# Mutational analysis of a nanobody designed against HigB

The target is the mRNA interferase HigB from Cytophagales: MNVISYATIREYYEAHATAKPYLIDWYKITRKAQWNSVQAIRQDFPKAEMVVDGKVVFNMKANDYRLVALVWFKAKRVYVLWIGTHAEYSKIEIKDL

The starting nanobody, numbered sequentially rather than by an antibody scheme, is: EVQLLESGGGEVQPGGSLRLSCAASGFTVSSYDMSWYRQAPGKQREWVSTIFTDGDTNYAESVKGRFTISRDNAKNTLYLQMSSLRAEDTAVYYCAREIGEDDDDDDLDENGVWGQGTLVTVKP

Predicted complex (target, then binder):
């Protein structure tokens, strides 16, 4: 998948060092993946959830971190919209990302 | 040396327009997916828009219909035309070169090419 972007991920883990190995692993898996469905995403990330308008929520480090991405299967593109903790995720409106 | 230099930021009233420019050097803009990001004070940097190598474009929902990304390959420059500006658009705007599909994993820490940013302030 074409991930937009690594720079967003790097900025987050430079400020949140505990998240770094999990975000790098997510990025490396995702950029090499050929997802054509949510089921294909779940083979790589079993707890991934499709929520609204093509947005997928990825859980990291036993639900400590959440990554919200817009996944466009036909174009093989993944847009990183938001990264944060589980507690911060409870306070956001995904439809507004 | 790869460099990105943003310009065109400034103060504007709500409903106003600005055009941001990003002059690229050390690489060809049309050979990479190119993006705009923004960061408001105290918030994380958020994706705004991308233009792909094939010329396709996409936008964050918050800016759709108001912002237009484009490039001028002869000038090696990326643009963001902003219109109907709102107070929530106040941020430092960054252009970025995206990592190519064929880039090696060892290049990840070296491939984060951002400009220095240009400040857009929408006065209430």

Every structure described here, and every gain, loss or lack of change in binding, is a computational estimate rather than a measurement.

1. Ser35Thr + Phe52Trp + Glu98Asp + Asp102Glu, applied to the starting nanobody, yields a looser predicted binder. These mutations span the three CDRs and change side-chain size while conserving chemical class. Neither design can be placed reliably on HigB, so contacts cannot explain the decline.

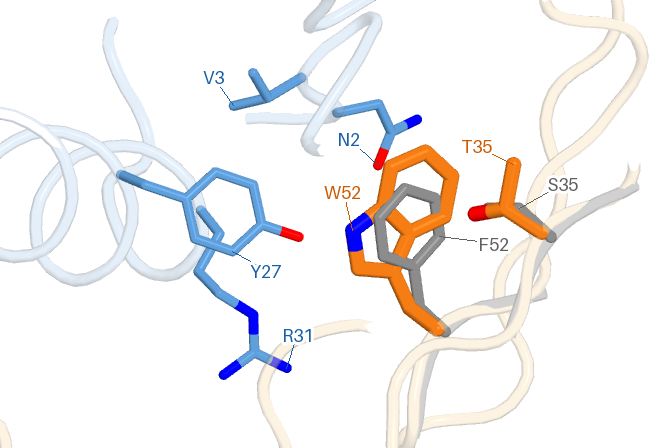
Phe52Trp + Ser35Thr near target Asn2, Val3, Tyr27 and Arg31, with the old binder laid onto the new pose, old side chains in gray, new ones in orange and target residues in blue. These views use one predicted model apiece and draw its polar contacts as dashes; only those that persist from model to model count as bonds in the text.

2. Binding is modelled for Asn58Trp, which neither helps nor hurts appreciably. A large aromatic ring replaces a small amide in CDR2, but the binding mode remains uncertain and the starting design is retained.

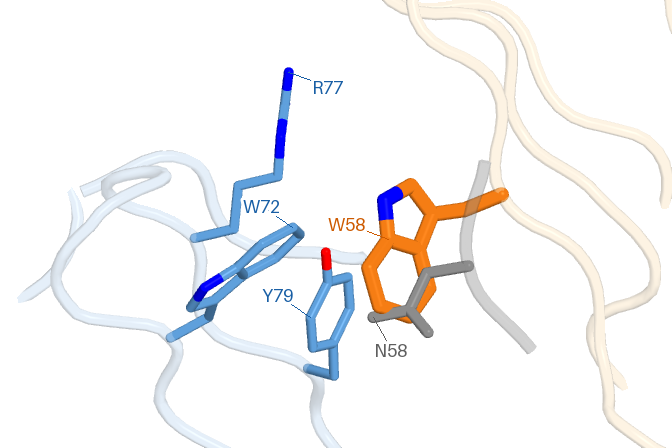
Asn58Trp with target Trp72, Arg77 and Tyr79.

3. Swapped into the starting design, Ser35Lys + Phe52Tyr impairs predicted binding. The pair adds a positive charge to CDR1 and a hydroxyl to the ring in CDR2. Without a dependable pose, the loss has no structural explanation.

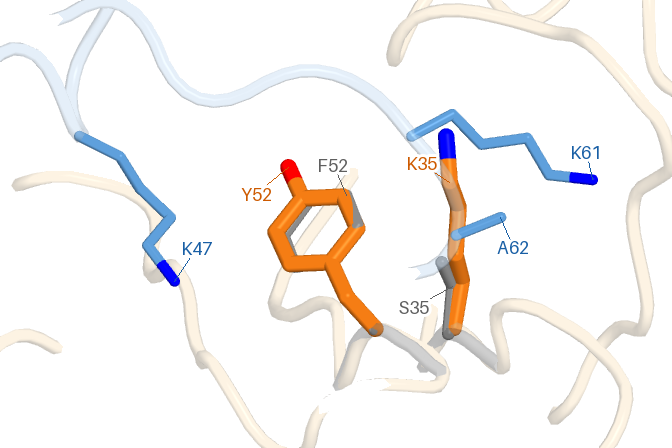
Phe52Tyr + Ser35Lys near target Lys47, Lys61 and Ala62, with the old binder superimposed on the new pose.

4. Asp33Asn yields a binder computed to be roughly equivalent to the starting design. Removing this CDR1 charge leaves the nanobody's placement unresolved, and the aspartate is kept.

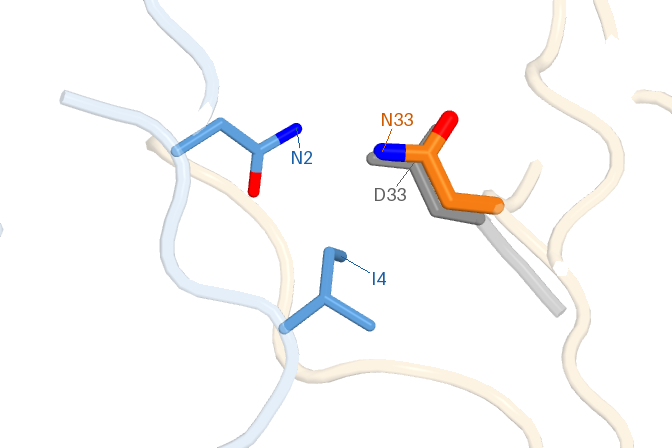
Asp33Asn with target Asn2 and Ile4.

5. Binding is estimated for Phe52Tyr + Glu98Asn, which weakens it. The pose is again too uncertain to interpret. Each candidate that has enlarged binder residue 52 has fared worse, although always with other mutations present.

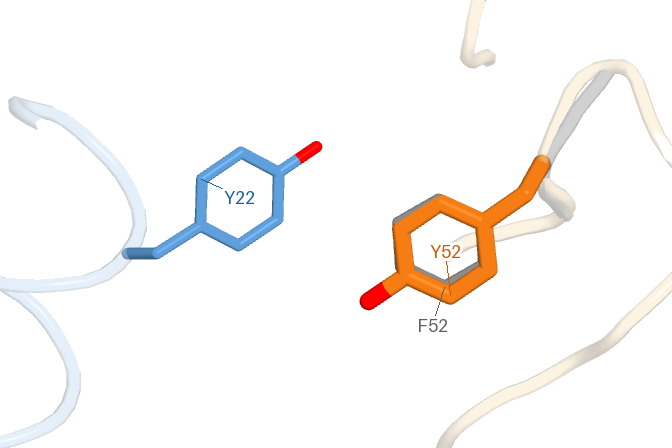
Phe52Tyr near target Tyr22, with the old binder superimposed on the new pose.

6. Introduced into the starting design, Ile99Arg boosts predicted binding. A defined pose now emerges, in which this CDR3 arginine rests against target Tyr6 and hydrogen-bonds to target Tyr27. Its reach and hydrogen-bond donors, which isoleucine lacks, appear to outweigh any repulsion from nearby target Arg31. This candidate becomes the best design so far.

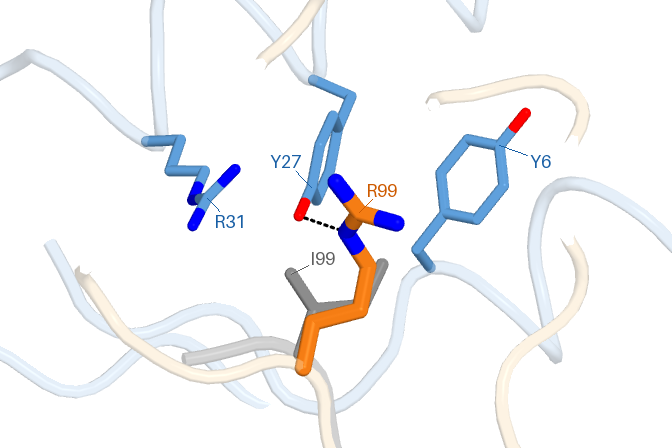
Ile99Arg with target Tyr6, Tyr27 and Arg31.

7. Phe52Ala + Asp56Gly + Glu110Gly + Gly112His, applied to that design, yields a far tighter predicted binder. In CDR2, Phe52 lies against target Arg77 and Tyr79, whereas alanine contacts only the arginine. Binder residue 56 trades a salt bridge with target Arg77 for a glancing contact with target Trp72. In CDR3, residue 110 has no persistent partner in either form, and His112 grazes target Ser5 and Ala7. Elsewhere, binder Asp33 exchanges a hydrogen bond to target Asn2 for a salt bridge with target Arg77, while binder Thr50 and Glu61 settle against target Tyr79 and Asp96, respectively. Hydrogen bonds from binder Gln44 to the target Ile83 backbone and from binder Asn58 to target Tyr79 disappear. A less bulky CDR2 may let the nanobody seat better, but no single mutation can be credited. All four are carried forward.

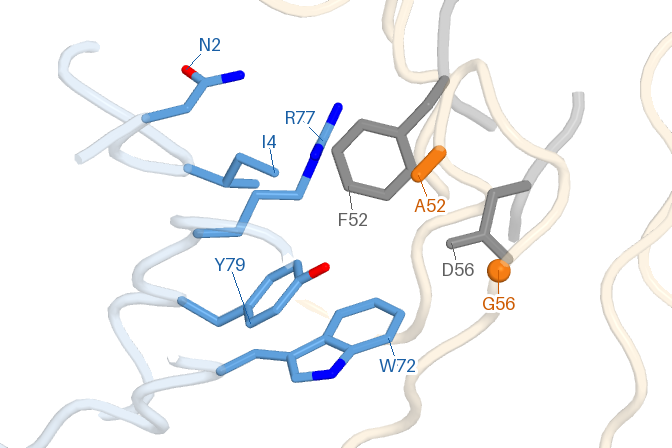
Phe52Ala + Asp56Gly with target Asn2, Ile4, Trp72, Arg77 and Tyr79.

8. Binding is computed for Asn58Ala + Arg99Ile + Glu101Asp + His112Gly, which hurts it severely. Binder residue 58 keeps its contact with target Tyr79 but loses Trp72. Where binder Arg99 lies against target Arg31, isoleucine only brushes that residue and target Tyr27. Binder Asp101 gains marginal contacts, and residue 112 loses its own. Along CDR3, the Leu108 backbone hydrogen bond moves from target Tyr27 to Tyr6, while Asp109 leaves target Tyr6 and trades its salt bridge with target Arg10 for a backbone hydrogen bond. The loop seems to slip into a poorer fit, and the candidate is set aside.

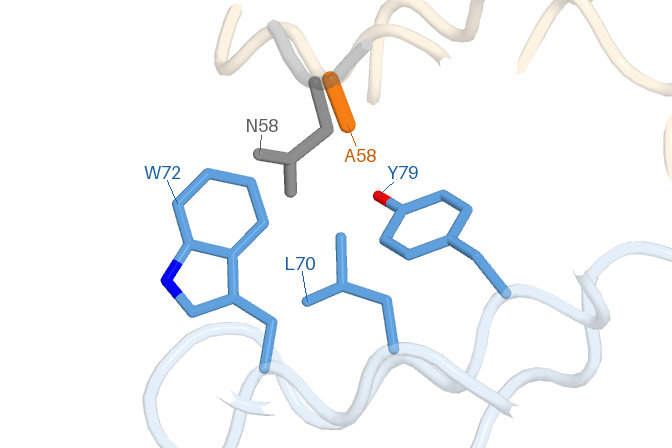
Asn58Ala with target Leu70, Trp72 and Tyr79.

9. Swapped into the best design so far, Thr53Val + Asn58Pro strengthens predicted binding. Local contacts scarcely change: binder residue 53 still skims target Arg77, and residue 58 still sits against target Trp72 and Tyr79. However, binder Asp54 gains a salt bridge with target Arg77, and binder Arg99 recovers its hydrogen bond to target Tyr27. Proline may hold CDR2 in a favorable shape, although its effect cannot be separated from that of the valine. Both are retained.

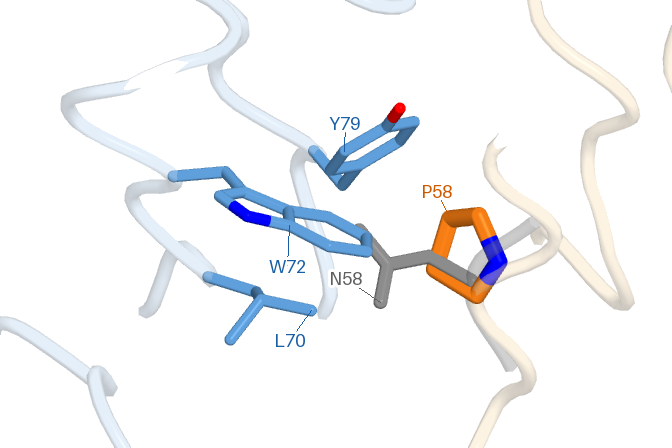
Asn58Pro with target Leu70, Trp72 and Tyr79.

10. Ala52Leu, applied to this updated design, yields a much looser predicted binder. Leucine contacts target Arg77 as alanine does, but binder Asp54 loses its salt bridge to that arginine. A restored hydrogen bond from binder Gln44 to the target Ile83 backbone evidently does not compensate. Bulk at position 52 probably disturbs the charge pairing around target Arg77, a reading compatible with the aromatic residues examined earlier.

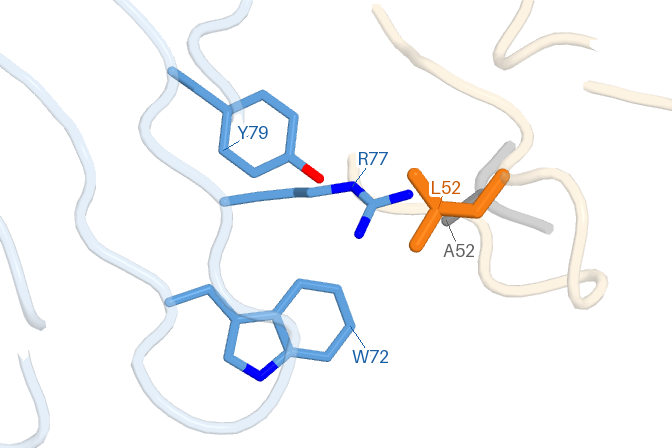
Ala52Leu with target Trp72, Arg77 and Tyr79.

11. Binding is modelled for Asp54Ile + Arg99Tyr, which reduces it sharply. Isoleucine cannot form the salt bridge to target Arg77, and tyrosine replaces the side chain that engages target Tyr27 and Arg31. The nanobody no longer adopts a reliable pose, perhaps because CDR2 and CDR3 lose anchors together.

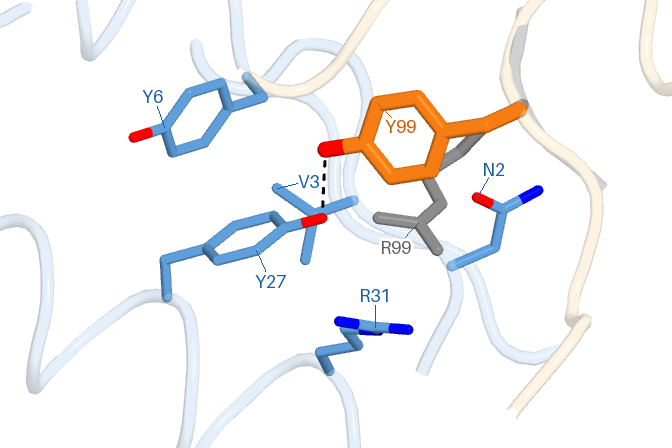
Arg99Tyr with target Asn2, Val3, Tyr6, Tyr27 and Arg31.

12. Placed in the best design so far, Tyr32Ala + Arg99Phe + Leu108Ile + Asn111Gly greatly impairs predicted binding. Binder residues 32 and 111 make no lasting contact before or after. Binder Phe99 gives up target Tyr27 and Arg31 and only grazes target Asn2 and Tyr6, while binder residue 108 withdraws from target Tyr6, Tyr27 and Lys28. The salt bridges from binder Asp105 to target Lys32 and from binder Asp109 to target Arg10 also vanish, suggesting that much of CDR3 lifts away.

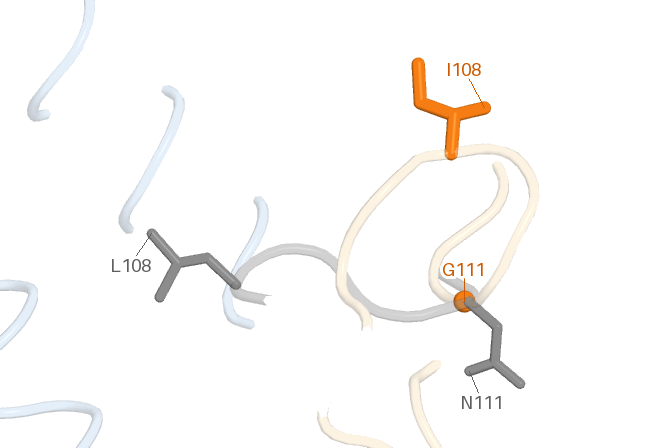
Leu108Ile + Asn111Gly, with the old binder superimposed on the new pose and no target residue near enough to be drawn.

13. Leu108Ile alone yields a looser predicted binder than the best design so far. Isoleucine still meets target Tyr6 and Tyr27, but lacks leucine's contact with target Lys28 and its backbone hydrogen bond to target Tyr27. The backbone of binder Asp103 gains a hydrogen bond to target Arg31. Because the two side chains are isomers, shape is the likely cause, with branching next to the backbone fitting this helical surface less well.

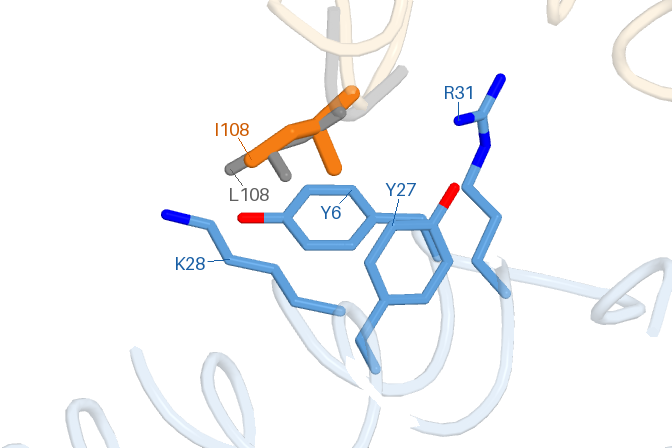
Leu108Ile with target Tyr6, Tyr27, Lys28 and Arg31.

14. Binding is estimated for Glu98Gln + Asp104Thr, which hurts it greatly. Binder residue 98 stays against target Ile4, but residue 104 loses its backbone hydrogen bond to target Arg31. Binder Leu108, though unchanged, loses its hydrogen bond to target Tyr27 and its contact with target Lys28. Removing these acids may alter the loop's shape or lessen its attraction to a basic surface; their individual effects are unresolved.

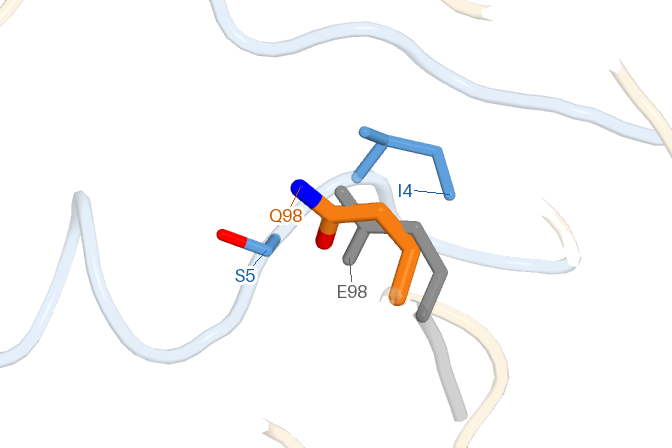
Glu98Gln with target Ile4 and Ser5.

15. Swapped into the best design so far, Ala52Leu + Arg99Gly + Leu108Val + His112Asp strongly impairs predicted binding. Some contacts are new: binder Leu52 reaches target Trp72, binder Asp112 pairs with target Arg10, and binder Val108 exchanges target Tyr27 for Ile24 while its backbone bonds to target Tyr6. However, binder Gly99 has no stable partner, and binder Thr50, Asp54 and Glu61 lose their interactions with target Tyr79, Arg77 and Asp96, respectively. Ala52Leu is very damaging by itself, so it may account for much of the decline.

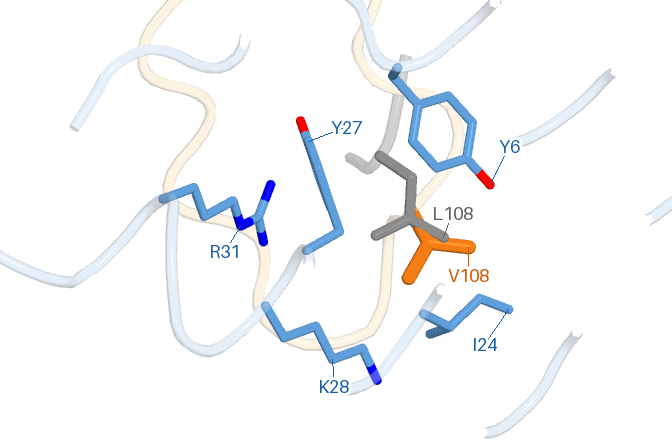
Leu108Val with target Tyr6, Ile24, Tyr27, Lys28 and Arg31.

16. Binding is computed for Gly56Thr + Pro58Ala + Arg99Leu + Asn111Ala, which lowers it steeply. Binder Thr56 gains contact with target Trp72, binder Ala58 keeps proline's aromatic partners, and residue 111 remains unengaged. Binder Leu99 only brushes target Tyr27 and Arg31 and cannot supply arginine's hydrogen bond. Although the binder Gly100 backbone now bonds to target Arg31, binder Asp54 loses its salt bridge, Glu61 its contact with target Asp96, and Leu108 its backbone hydrogen bond. The cost seems to spread well beyond the mutated sites.

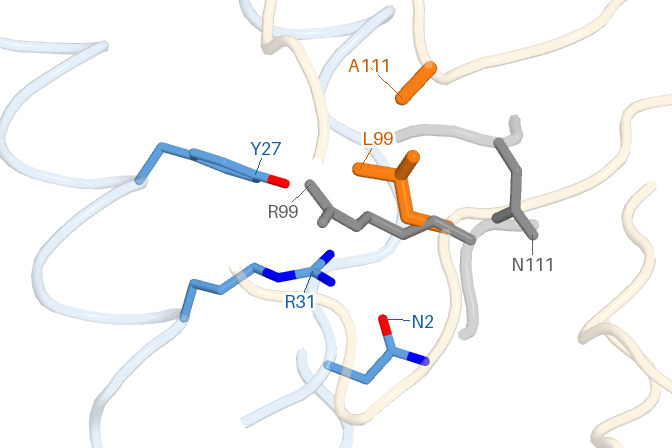
Arg99Leu + Asn111Ala with target Asn2, Tyr27 and Arg31.

The best design overall is candidate 9, which carries Phe52Ala + Thr53Val + Asp56Gly + Asn58Pro + Ile99Arg + Glu110Gly + Gly112His. It is predicted to bind far better than the starting nanobody, although confidence in its modelled interface is only moderate.

Its sequence is: EVQLLESGGGEVQPGGSLRLSCAASGFTVSSYDMSWYRQAPGKQREWVSTIAVDGGTPYAESVKGRFTISRDNAKNTLYLQMSSLRAEDTAVYYCARERGEDDDDDDLDGNHVWGQGTLVTVKP

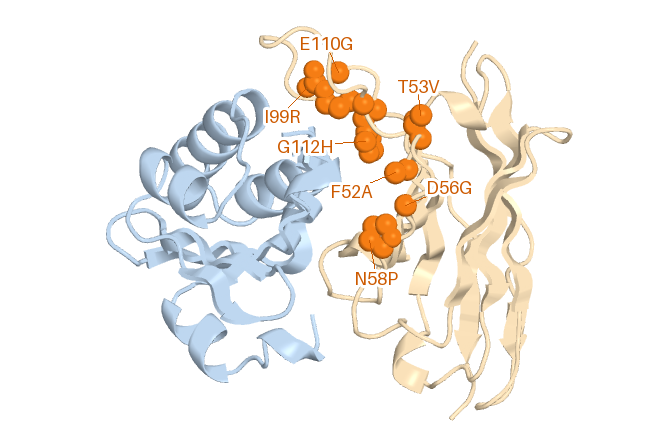
The final complex, with HigB in pale blue, the nanobody in pale orange and the side chains that differ from the start as orange spheres.

The predictions favor a binder that engages HigB through both CDR3 and CDR2. In CDR3, they favor arginine at 99, long and able to hydrogen-bond to target Tyr27, and leucine at 108, fitted against target Tyr6, Tyr27 and Lys28. Single mutations support both preferences. The surrounding loop appears best left acidic, with Asp105 and Asp109 pairing with target Lys32 and Arg10, the Asp104 backbone bonding to target Arg31, and Glu98 lying against target Ile4.

Around target Arg77, the predictions favor a small residue at binder position 52, with binder Asp33 and Asp54 supplying negative charge. Binder Pro58 covers target Trp72 and Tyr79, although its benefit is seen only together with Val53. The framework adds contacts whose importance is untested: Tyr37 with target Ser5, Arg45 with target Glu11, Trp47 with target Tyr79 and Leu81, Glu61 with target Asp96 and Leu97, and Trp114 with target Ala7. The binder changes to avoid are bulk at 52, β-branching at 108, a hydrophobic residue or glycine at 99 and, on the evidence of combined mutations only, loss of the acids at 54, 98 and 104.